# Shaping a nanobody against a bacterial nucleotidyltransferase

The target is a bacterial nucleotidyltransferase, or possibly one domain of it.

Target sequence: MRLDLSSFKMAITSMQQALDVLKPDSISQFNEATQSVIKAGVIQNFEFTYELSHKILKRYLVKTLPNPSDVDEMSFADMIRTGSELGLLASGWDVWKKYRAARAITSHTYDEDKADVVLSITYEFLQEAQYLLAQLERRNTGAD

Starting nanobody: EVQLVESGGGLVQAGGSLRLSCVASGITISGDVMAWYRQPPGNERDWVATIADDVTLYADSVKGRFTVSRDNAKNTLYLQMNSLEPEDTATYYCWDDDNKIWGQGTLVTVSS

The site is largely helical and runs mainly from target Trp93 to Val117, mixing charged and hydrophobic side chains. Numbering is sequential along each chain and follows no antibody scheme. All structures and binding effects here are computed, and would need testing at the bench.

## CDR2 and the middle of the site

Trial 1 makes L57V in CDR2, where binder Leu57 rests against target Ala101 and Val117. Put simply, L57V is predicted to make this binder stick much less tightly. The variant cannot be placed reliably on the target. Valine is shorter and branches nearer the backbone, so it may fail to reach this hydrophobic patch.

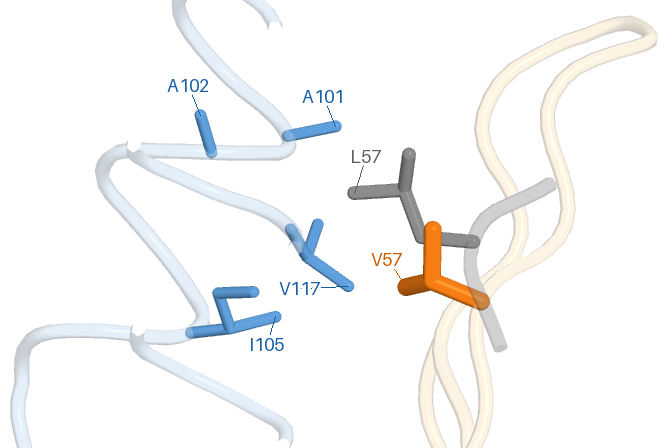
L57V near target Ala101, Ile105 and Val117, with the old side chain gray, the new one orange and target residues blue. Dashes in these pictures mark polar contacts in a single prediction; only those that persist from model to model count as bonds in the text.

Trial 2 makes T50W/A59H, replacing binder residues that contact target Ile105 and Asp113, respectively. Under this pair, modelled binding is far worse. No dependable complex emerges. Either large ring could crowd the interface, but their effects cannot be separated.

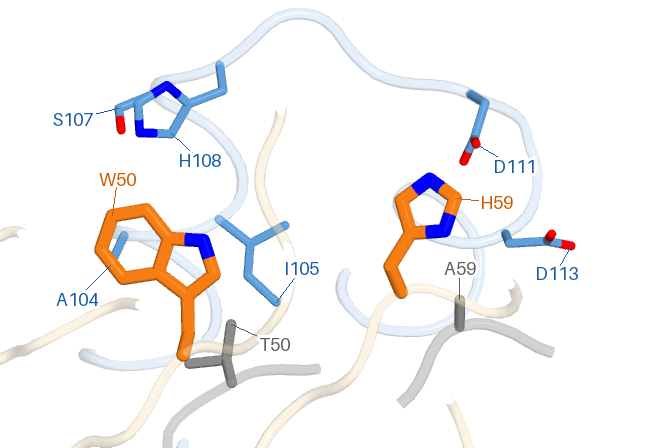
T50W/A59H with target residues including Ile105, His108 and Asp113.

## Around target Lys97 and Arg100

Trial 3 makes G31N/D53E. Binder Gly31, in CDR1, forms a backbone hydrogen bond with target Arg100, while binder Asp53 lies against target Lys97. This variant shows a predicted gain in affinity and becomes the current lead.

Asn31 keeps the backbone bond. Glu53 adds a salt bridge to target Lys97, and both touches and hydrogen-bonds to target Trp93. Elsewhere, binder Asp97 meets target Ala104, while binder Trp47 and Ala52 lose contacts with target Asp111 and Ala101. Glutamate's extra reach plausibly helps, although neither substitution is tested alone.

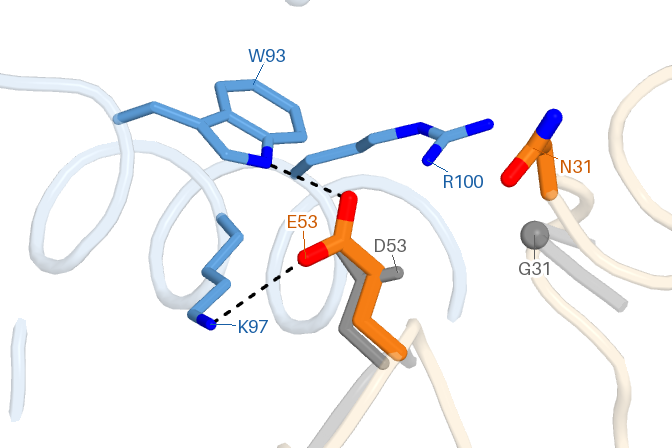
G31N/D53E with target Trp93, Lys97 and Arg100.

Trial 4 makes D54E, lengthening a CDR2 aspartate that forms a salt bridge with target Lys97. D54E appears to impair modelled binding. Glu54 keeps the bridge and leans against the lysine, but binder Val55 loses contact with target Lys98. The same charge on a longer side chain may shift the loop.

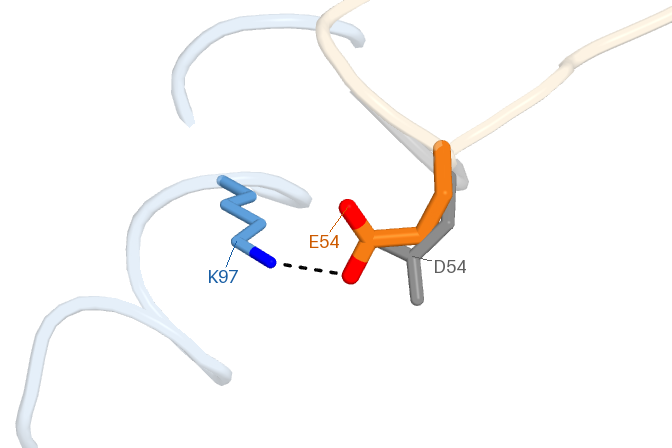
D54E beside target Lys97.

Trial 5 makes N31T/L57A. Binder Asn31 has the backbone bond to target Arg100, and binder Leu57 contacts target Ala101 and Val117. The prediction: a much worse binder. Its placement is uncertain. Shortening Leu57 is a reasonable suspect given L57V, though N31T may contribute.

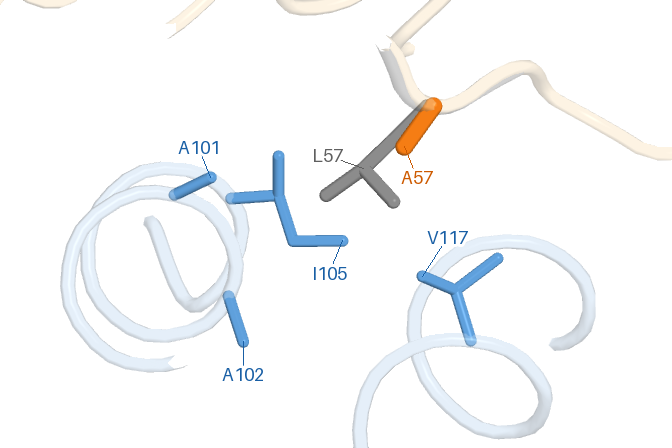
L57A laid onto the earlier design's pose, near target Ala101, Ile105 and Val117.

Trial 6 makes D54E/D98F, changing binder aspartates that form salt bridges with target Lys97 and Arg100, respectively. This variant is expected to bind the target far worse, and no reliable bound structure results. D54E alone costs less, which suggests that replacing the CDR3 charge with phenylalanine adds harm.

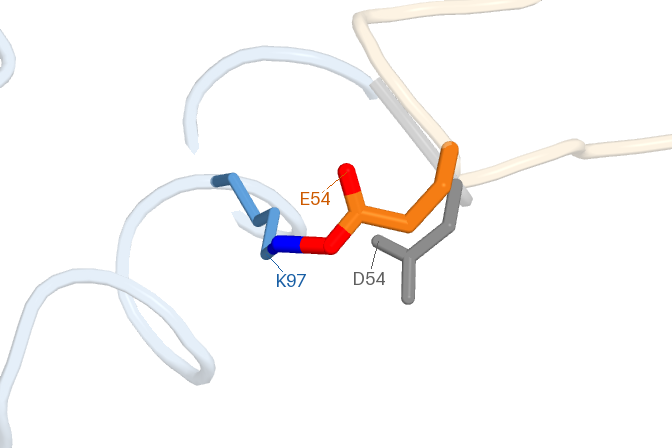
The D54E substitution of this pair, beside target Lys97.

Trial 7 makes V55L, where binder Val55 sits against target Lys97 and Lys98. In short, V55L is predicted to make the binder stick more tightly, and it joins G31N/D53E in the current lead.

Leu55 touches the same lysines and may fit their hydrocarbon stems better. Binder Leu57 now reaches target Ile105, and binder Asp97 gains a salt bridge to target Arg100, while binder Asn31, Val33 and Glu53 each give up a contact. Some of the benefit may therefore come from the interface resettling.

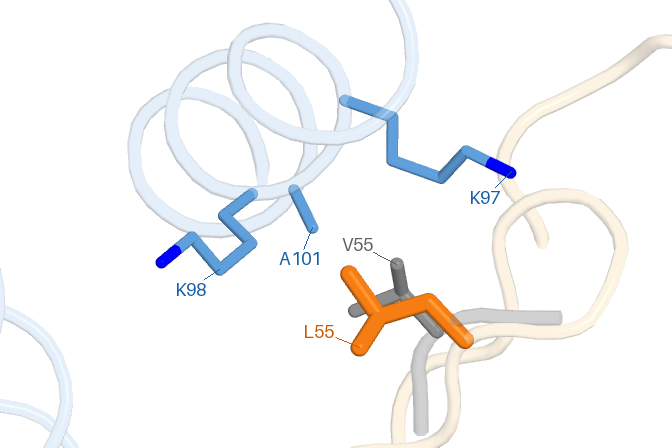
V55L with target Lys97, Lys98 and Ala101.

## Along CDR2 and across to CDR3

Trial 8 makes T50L/A59N, returning to the binder residues against target Ile105 and Asp113. Under these substitutions, computed binding is far worse.

Leu50 contacts target Ala101 instead, and Asn59 hydrogen-bonds to target Asp111. Binder Glu53 pairs with target Arg81 but also nears the like-charged Asp94, while binder Trp47 and Leu57 lose target Val117 and Ile105, respectively. The new polar bonds probably cannot repay the disturbed hydrophobic fit.

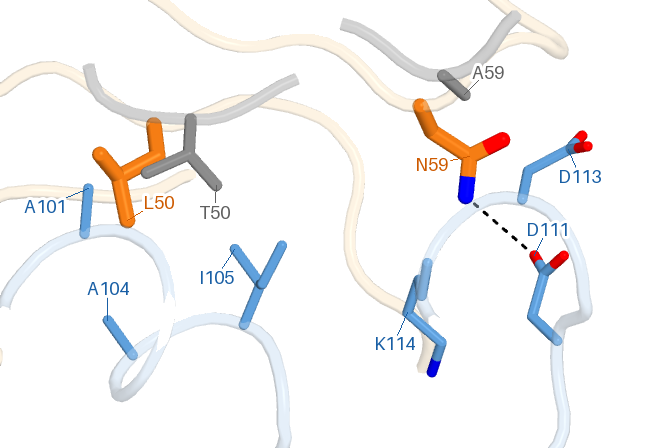
T50L/A59N with target residues including Ala101, Ile105, Asp111 and Asp113.

Trial 9 makes D54S at the binder aspartate paired with target Lys97. Modelled against the target, this variant shows a large loss in affinity. Ser54 only grazes the lysine. Losing the salt bridge likely outweighs a contact gained between binder Leu57 and target Val117.

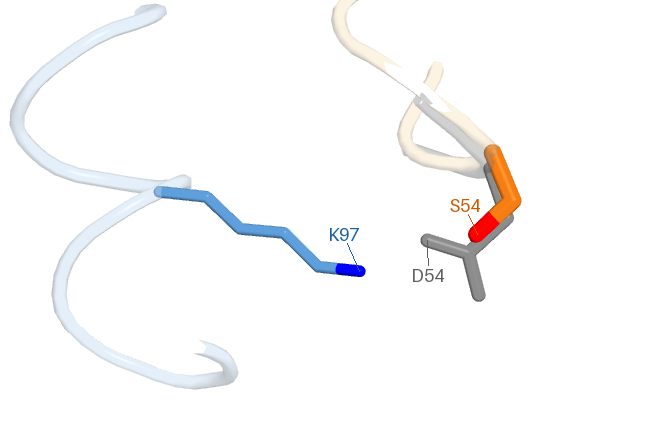
D54S beside target Lys97.

Trial 10 makes L55F/D98Y. Binder Leu55 lies along target Lys97 and Lys98, and binder Asp98 pairs with target Arg100. L55F/D98Y appears to impair predicted binding severely.

Phe55 keeps both lysines and adds target Ala101, and binder Leu57 gains hydrophobic contacts, but Tyr98 finds no lasting partner. The missing salt bridge is a plausible cause, although the bulk of Phe55 could also matter.

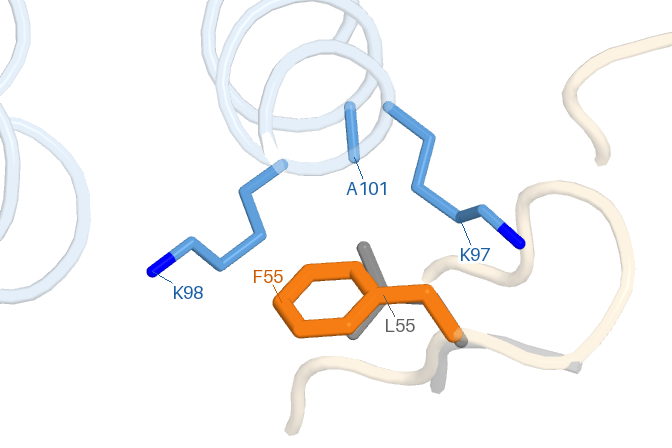
L55F with target Lys97, Lys98 and Ala101.

Trial 11 makes E53L, where binder Glu53 hydrogen-bonds to target Trp93 and forms a salt bridge with target Lys97. The computed result: a much worse binder. It has no trustworthy position on the target. Leucine can form neither polar interaction, which probably explains the loss.

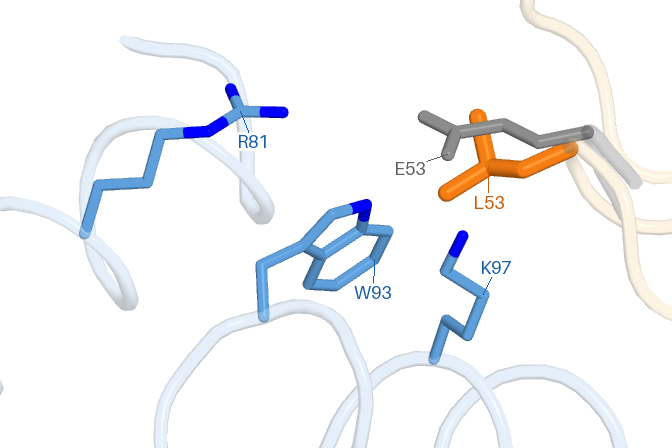
E53L laid onto the earlier design's pose, with target Arg81, Trp93 and Lys97.

Trial 12 makes D97A in CDR3, where binder Asp97 pairs with target Arg100 and touches target Ala104. This variant is expected to bind far more weakly. Ala97 loses the salt bridge and only brushes Ala104. Binder Asn31, Val33 and Leu57 regain contacts, but these apparently cannot replace what the aspartate supplies.

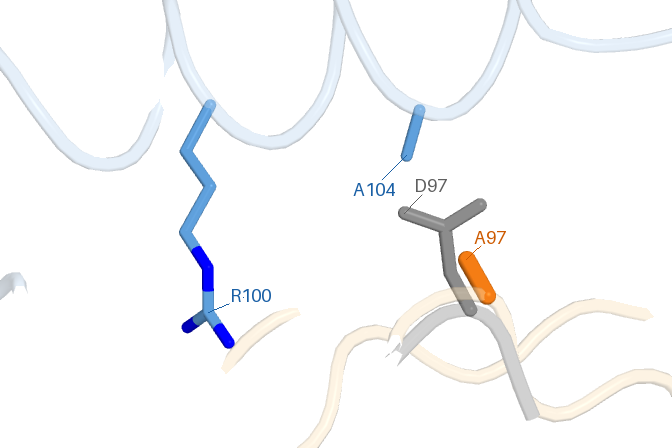
D97A with target Arg100 and Ala104.

## CDR2 from target Trp93 to Val117

Trial 13 makes D54L, again at the binder aspartate bridging to target Lys97. Put simply, D54L is predicted to loosen binding greatly. The bound arrangement is unresolved. With glutamate and serine also falling short, this position seems to need both aspartate's charge and its short length.

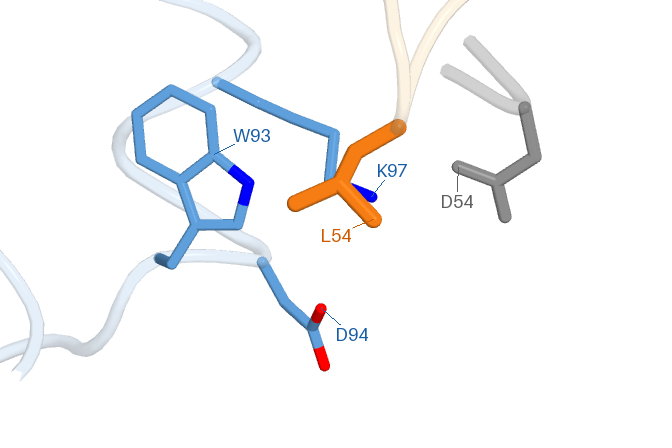
D54L laid onto the earlier design's pose, with target Trp93, Asp94 and Lys97.

Trial 14 makes Y58F, removing the hydroxyl from a binder tyrosine that only skims target Val117. Under Y58F, predicted binding is essentially unaffected, and the current lead keeps tyrosine. Phe58 is just as peripheral, so the hydroxyl probably contributes little.

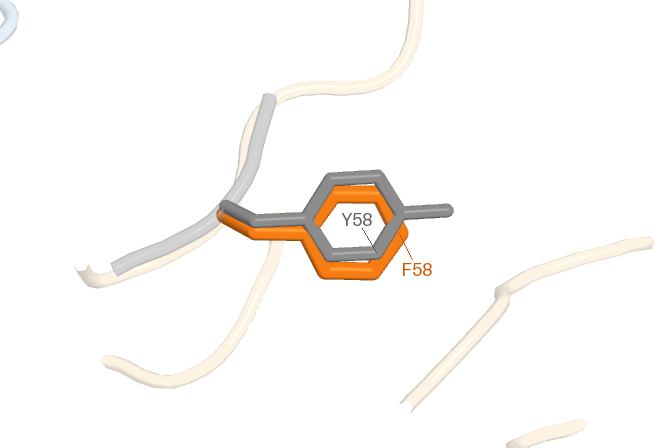
Y58F, with no target residue close enough to be drawn.

Trial 15 makes A52L, where binder Ala52 has only marginal contact with target Lys97 and Ala101. This variant shows a computed gain in affinity and becomes the current lead. Leu52 nestles against target Trp93, Lys97 and Arg100, and binder Leu57 regains target Val117. Leucine likely fills space between the aromatic ring and the stems of the two basic residues.

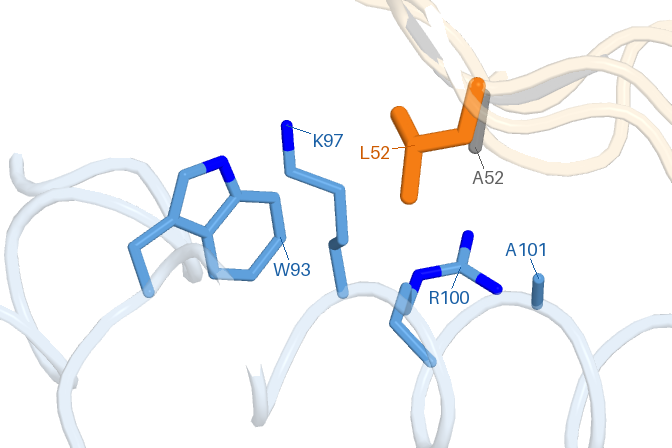
A52L with target Trp93, Lys97, Arg100 and Ala101.

## The whole interface

The best design carries G31N/A52L/D53E/V55L and is predicted to bind far better than the starting nanobody, with a confidently modelled interface.

Final sequence: EVQLVESGGGLVQAGGSLRLSCVASGITISNDVMAWYRQPPGNERDWVATILEDLTLYADSVKGRFTVSRDNAKNTLYLQMNSLEPEDTATYYCWDDDNKIWGQGTLVTVSS

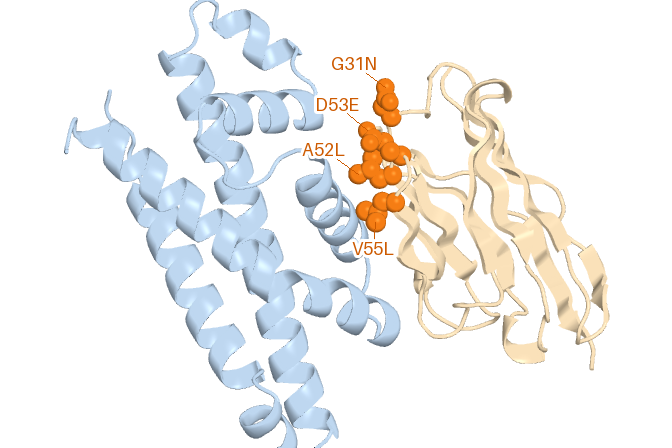
The final complex, with the target pale blue, the binder pale orange and side chains that differ from the start as orange spheres.

The predictions favor acidic binder residues facing the target's basic helix: Glu53 and the shorter Asp54 at target Lys97, and Asp97 at target Arg100. Binder Asp98 probably belongs with them, though it is changed only in pairs. They also favor leucines at binder positions 52 and 55 against that helix, and at 57 against target Ile105 and Val117. Binder Trp47 covers the same hydrophobic patch, and binder Tyr37, Trp95 and Trp102 surround target His108, but these aromatics are untested.

The changes to avoid, by these predictions, are removing those charges, lengthening Asp54, shortening Leu57, and enlarging binder positions 50 and 59 together. Added hydrophobic bulk is favored where there is room for it and the salt bridges survive.